Researcher: The target is the S4 RNA-binding domain of small ribosomal subunit protein eS4 from Sulfolobus acidocaldarius: VPLAILLKYYLKAVDTTREAKRIIFDGKVLVDGKVRRDYKYPVGLMDVVEIPSADLRVRIIPDNVRYLTTINISREDAKYKFVRIMN

The starting minibinder is: NEKKEILQENKDDLKEAKADFEEYKKAKDYKKLRDNRMLIIQFYEDLKKELKDMEGDKDVIKLKKEYEKLLKEVNAALQ

Co-folded model of the target and the binder:
Amino acid sequence: VPLAILLKYYLKAVDTTREAKRIIFDGKVLVDGKVRRDYKYPVGLMDVVEIPSADLRVRIIPDNVRYLTTINISREDAKYKFVRIMN
Amino acid sequence: NEKKEILQENKDDLKEAKADFEEYKKAKDYKKLRDNRMLIIQFYEDLKKELKDMEGDKDVIKLKKEYEKLLKEVNAALQ
């Protein structure tokens, strides 16, 4: 799934794909703790997506109908893809 | 002027989506083709919403038809 589609369609963090492209290009979006400026950057299961300026942090997880969904996560959980592996 | 900027940005998005389609089709990269289809759909939906007041404009009509044509081509490539 392209990063812009995650923000616009799945998260509804922006109203349009153009808005998503702008905030991604401006460096406001992190995927797995790294800034990604490519609106086509592929995101998928267990990736962590953050917009720190909006205090938004989500993990991509499976949905019952085989589509992706997101869950809100804490700042601390956003540092890790697999919380159980912390040991 | 804001509407003219939106129209130009939509034209630029279409140009990039077309170029991506041709690249991914040639490479037979079906994952990227499916991702490109998602982008094309959302660009098209945004166009219809953002430029609703300009539905009679010749450039808007042409642009909408170009998006529809591109989407049909991408769907055909994905079967």
């Amino acid at each position: 799934v392209p990063l812009a589609i995650l923000l616009k369609y799945y998260l509804k963090a922006v109203d349009t794909t153009r808005e998503a492209k702008r905030i991604i290009f401006d460096g406001k979006v992190l995927v797995d703790g790294k800034v990604r400026r490519d609106y086509k950057y592929p995101v998928g299961l267990m990736d962590v997506v953050e917009i720190p300026s909006a205090d938004l942090r989500v993990r991509i997880i499976p949905d019952n109908v085989r589509y992706l969904t997101t869950i809100n996560i804490s700042r601390e959980d956003a540092k890790y893809k697999f919380v159980r592996i912390m040991n | 002027n804001e509407k003219k900027e939106i129209l130009q940005e939509n034209k630029d998005d279409l140009k990039e989506a077309k170029a991506d389609f041709e690249e991914y089709k040639k490479a037979k990269d079906y994952k990227k083709l499916r991702d490109n289809r998602m982008l094309i759909i959302q660009f098209y939906e945004d166009l219809k919403k953002e430029l609703k007041d300009m539905e009679g404009d010749k450039d808007v009509i042409k642009l909408k038809k170009e998006y529809e044509k591109l989407l049909k081509e991408v769907n055909a490539a994905l079967q």

Modeller: All structures and binding effects here are computed predictions, not measurements.

Researcher: What do D13→Y and E50→R do to the binder's hold on the target?

Modeller: They are predicted to impair it severely. Binder D13, on helix 1, forms a salt bridge with target K21, and E50, on helix 2, forms one with target R18. The variant has no reliable pose. Removing two acids and adding a positive charge probably suits this basic surface poorly, though the mutations' effects can't be separated.

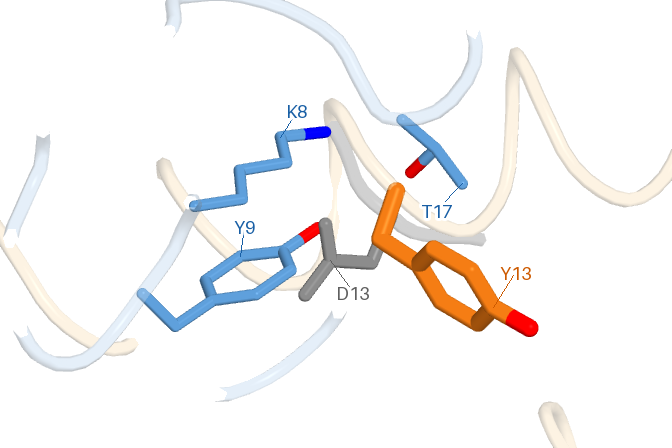
D13→Y with the binders overlaid, the old side chain in gray, the new in orange, and target K8, Y9 and T17 in blue. Only one of the repeated predictions is pictured each time, with dashes for its possible hydrogen bonds; the text follows the consensus of the predictions, so the two can differ.

Researcher: Assume D35→Y and D46→A are introduced instead. Is binding predicted to drop?

Modeller: Yes, sharply, and the binder's placement becomes uncertain. On helix 2, D35 rests against target V1 and P2, while D46 pairs with target K8 and hydrogen-bonds to the backbone and side chain of target T17. Alanine can't make those bonds, although the bulky tyrosine may also contribute.

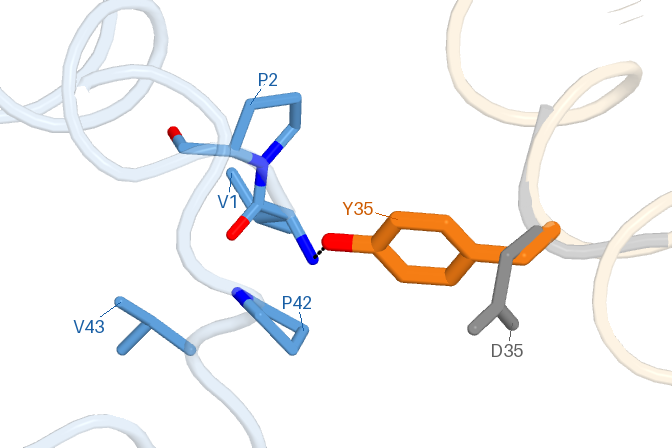
D35→Y in overlay, with target V1, P2, P42 and V43.

Researcher: Would D57→N bind any differently from the running best?

Modeller: No, essentially no differently in the prediction. Neither side chain at this binder loop position keeps contact with the target, so the charge seems unimportant. The starting design remains the running best.

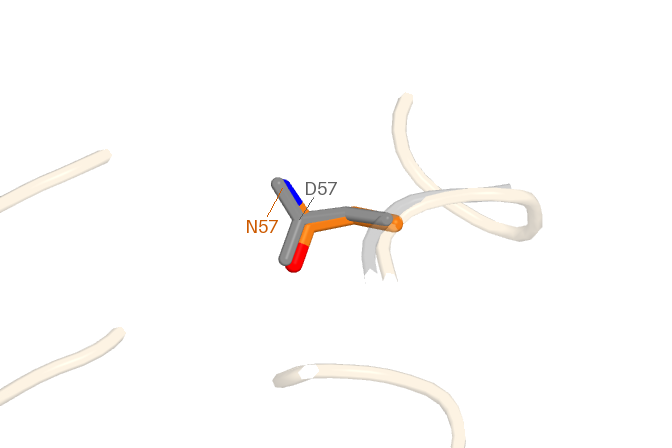
D57→N, with no target residue close enough to draw.

Researcher: Suppose someone swaps in D46→E. Is that an upgrade?

Modeller: No, a predicted downgrade. Glutamate keeps the bonds to target K8 and T17, and helix 1 gains polar contacts. However, binder D35 and M38 lose touch with target V1, and binder F43 with target K21. The extra methylene may nudge helix 2 out of its close fit.

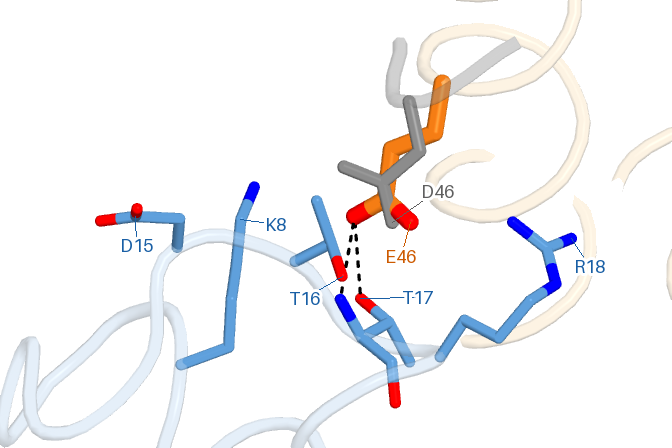
D46→E, with target K8, T16, T17 and R18.

Researcher: Does the variant with N10→Q and E50→W lose affinity?

Modeller: No, it gains a little predicted affinity and becomes the running best. Binder N10 only grazes target R18, while E50 pairs with that arginine and touches target T16. Neither replacement holds a steady contact. Elsewhere, binder M38 reaches target P2, and the backbone of binder Q42 bonds to target K8, so the benefit may be indirect.

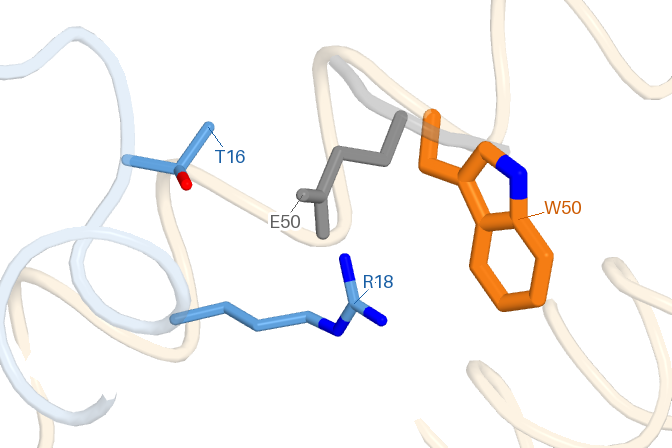
E50→W, with target T16 and R18.

Researcher: Would the binder bind better or worse after E45→L and E73→K?

Modeller: Worse, the prediction suggests. E45, on helix 2, brushes target K8, whereas leucine has no lasting contact. Position 73, on helix 3, has none before or after. Both mutations make the binder more positive, which may be unfavorable against a site rich in lysine and arginine.

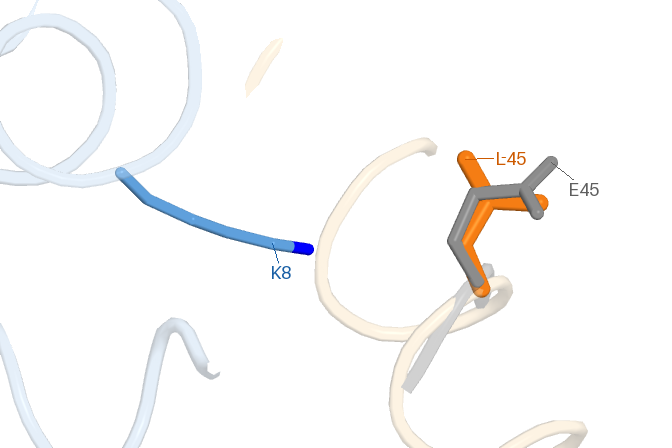
E45→L, with target K8.

Researcher: Explain what K4→M does to binding.

Modeller: It impairs predicted binding, though neither residue at this helix 1 position engages the target. Some contacts appear elsewhere and others vanish, including binder F43 against target K21, but they offer no clear explanation.

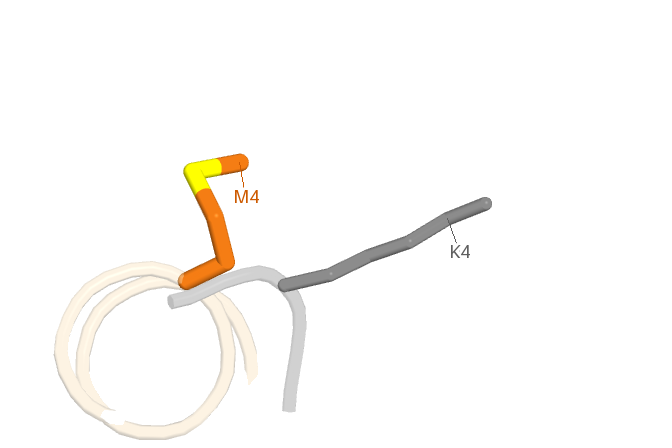
K4→M, with no target residue close enough to draw.

Researcher: Assume this round brings E9→D and F43→Q. Is binding expected to drop?

Modeller: Yes, it's expected to drop. The shorter acid at binder position 9 still pairs with target R18. Binder F43 lies against target T17 and K21, and glutamine keeps only the threonine contact. Losing the ring's broad nonpolar surface is a plausible cause, but neither mutation appears alone.

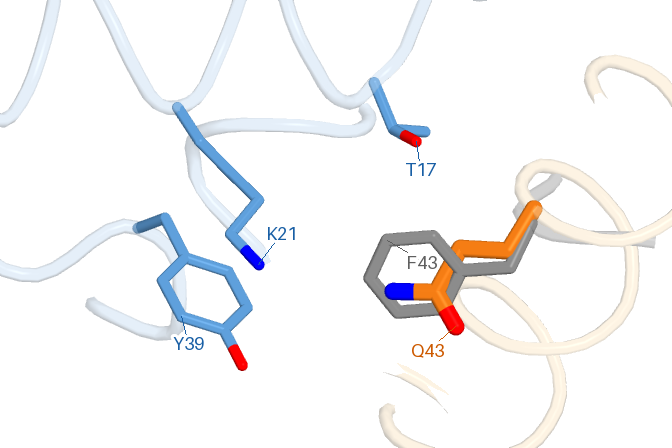
F43→Q, with target T17, K21 and Y39.

Researcher: Would M38→W with D46→Y change how the binder binds?

Modeller: Yes, it's modelled to bind far more weakly, in a different pose. Binder M38 covers target V1, P2 and I5, while tryptophan meets target P2, Y39 and K40. Binder position 46 trades its bonds to target K8 and T17 for contact with target P2 and I5. The original arrangement may not accommodate these larger rings.

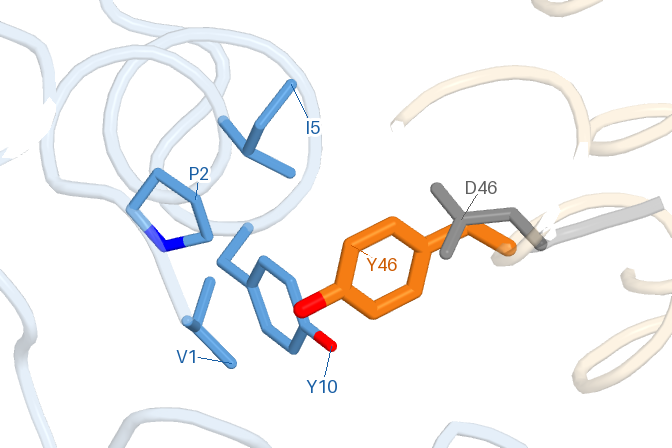
D46→Y in overlay, with target V1, P2, I5 and Y10.

Researcher: Would swapping in E16→Q be an upgrade?

Modeller: No, more of a wash by prediction, and it isn't kept. E16, on helix 1, hydrogen-bonds to target Y39 and forms a salt bridge with target K40. Glutamine only skims both, suggesting those bonds add little, perhaps because water competes for them.

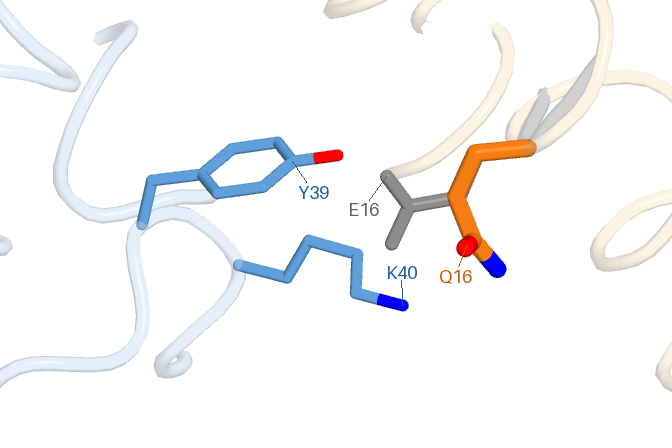
E16→Q, with target Y39 and K40.

Researcher: Does the L39→H variant lose affinity?

Modeller: Yes, much of its predicted affinity is lost. Binder L39, on helix 2, nestles among target P2, I5, Y39 and K40. With histidine, no dependable pose emerges. A polar ring probably fits badly in this largely nonpolar patch.

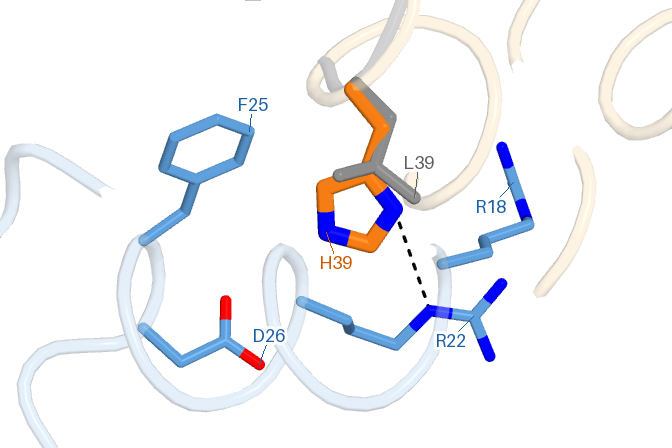
L39→H in overlay, with target R18, R22, F25 and D26.

Researcher: Is binding better or worse after Q42→S?

Modeller: Better, as modelled, and this becomes the running best. Q42, on helix 2, touches target I5, K8 and Y9 and hydrogen-bonds to the lysine. Serine keeps the bonds to target K8 and the contact with Y9, and adds bonds to target T17. Its small hydroxyl side chain seems to fit these polar partners more closely.

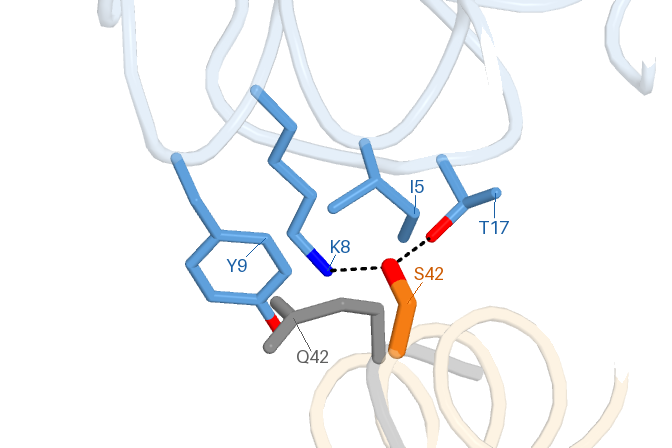
Q42→S, with target I5, K8, Y9 and T17.

Researcher: What do E9→Q and D35→F do to binding?

Modeller: They greatly impair predicted binding, and the pose changes. Binder position 9 loses its salt bridge and merely grazes target R18. Binder position 35 leaves target V1 and P2 for target A13, I23, I51, A54 and L56. Phenylalanine may favor that other hydrophobic patch, though the lost charge could matter too.

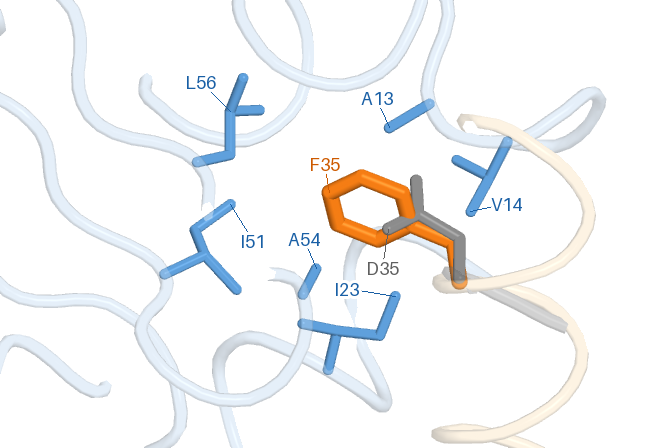
D35→F in overlay, with target A13, I23, I51, A54 and L56.

Researcher: Assume Y24→L and S42→L go in. Is binding predicted to fall?

Modeller: Yes, steeply, leaving no trustworthy pose. Y24, on helix 1, has no steady target contact, but binder S42 bonds to target K8 and T17. Leucine adds bulk there without a hydroxyl, a likely cause, although losing Y24 could also disturb the binder's fold.

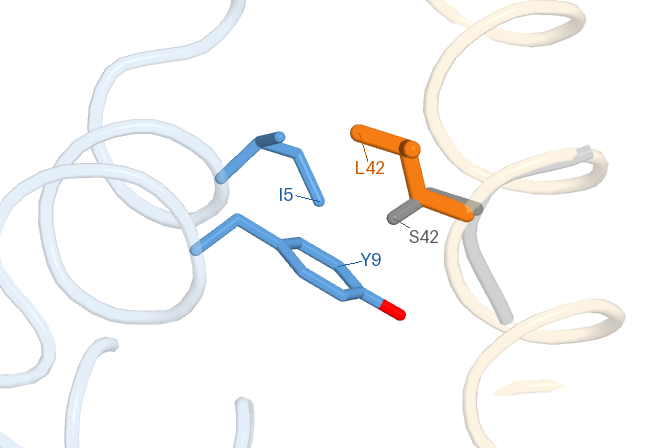
S42→L in overlay, with target I5 and Y9.

Researcher: Would Q10→Y with W50→E bind any differently from the running best?

Modeller: Yes, slightly more strongly in the prediction, and both mutations are kept. Neither outgoing residue holds onto the target. Now binder Y10 lies against target R18, while the restored E50 pairs with that arginine and touches target T16. An aromatic ring and an acid both suit arginine's flat, charged end, so either may help.

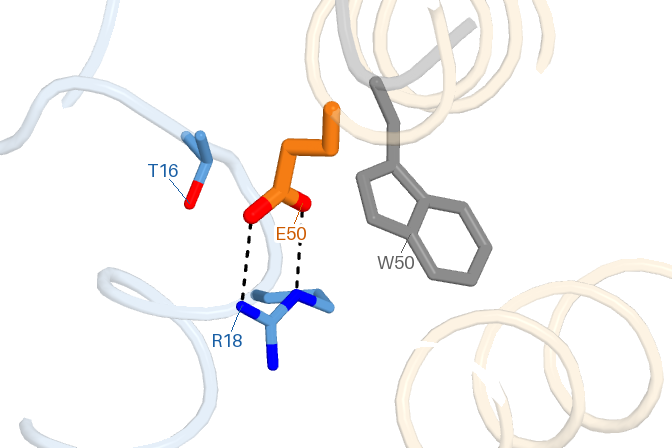
W50→E, with target T16 and R18.

Researcher: Suppose D12→E and A19→K are swapped in. Is that an upgrade?

Modeller: No, a predicted wash, so the running best stands. Neither helix 1 position makes steady target contact before or after, which may explain the tolerance.

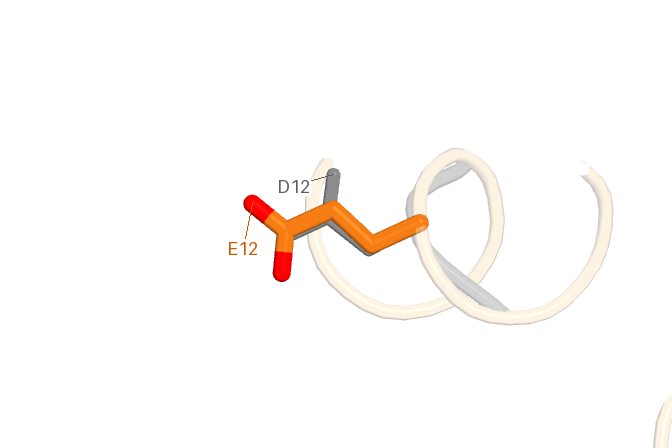
D12→E, with no target residue close enough to draw.

Researcher: Which design is best overall?

Modeller: The one carrying N10→Y and Q42→S relative to the start, with position 50 back at glutamate. It is predicted to bind far better than the starting design, with a confidently modelled interface: NEKKEILQEYKDDLKEAKADFEEYKKAKDYKKLRDNRMLIISFYEDLKKELKDMEGDKDVIKLKKEYEKLLKEVNAALQ

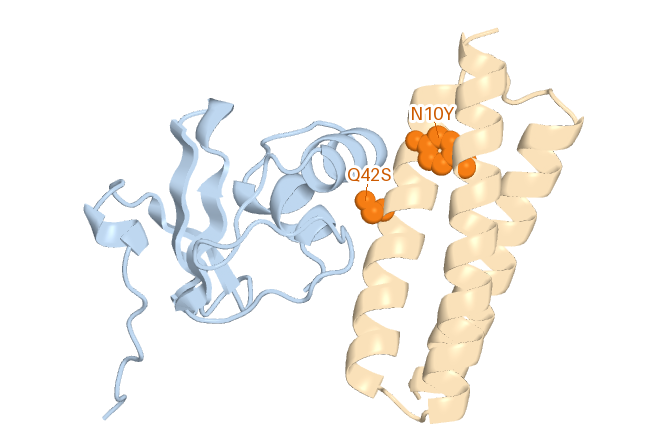
The final complex, with the target pale blue, the binder pale orange and the side chains that differ from the start as orange spheres.

Researcher: What does this target want from a binder?

Modeller: The predictions favor a closely fitted helix 2. The clearest evidence, from single mutations, supports leucine at binder position 39 against target P2, I5 and Y39, a small serine at 42 bonding to target K8, Y9 and T17, and aspartate rather than glutamate at 46 for target K8 and T17. Binder D35, M38 and F43 also look worth keeping, though they change only in paired mutations.

Around that core, the favored design surrounds target R18 with binder I6, E9, Y10 and E50, and sets acids opposite target K21 and K40. Not every salt bridge is needed, since binder E16 and E50 can each be replaced without a predicted loss. The predictions argue against histidine at binder position 39 and, less directly, against large rings at 35, 38 and 46, leucine at 42, and trading acids for bases opposite this positively charged site.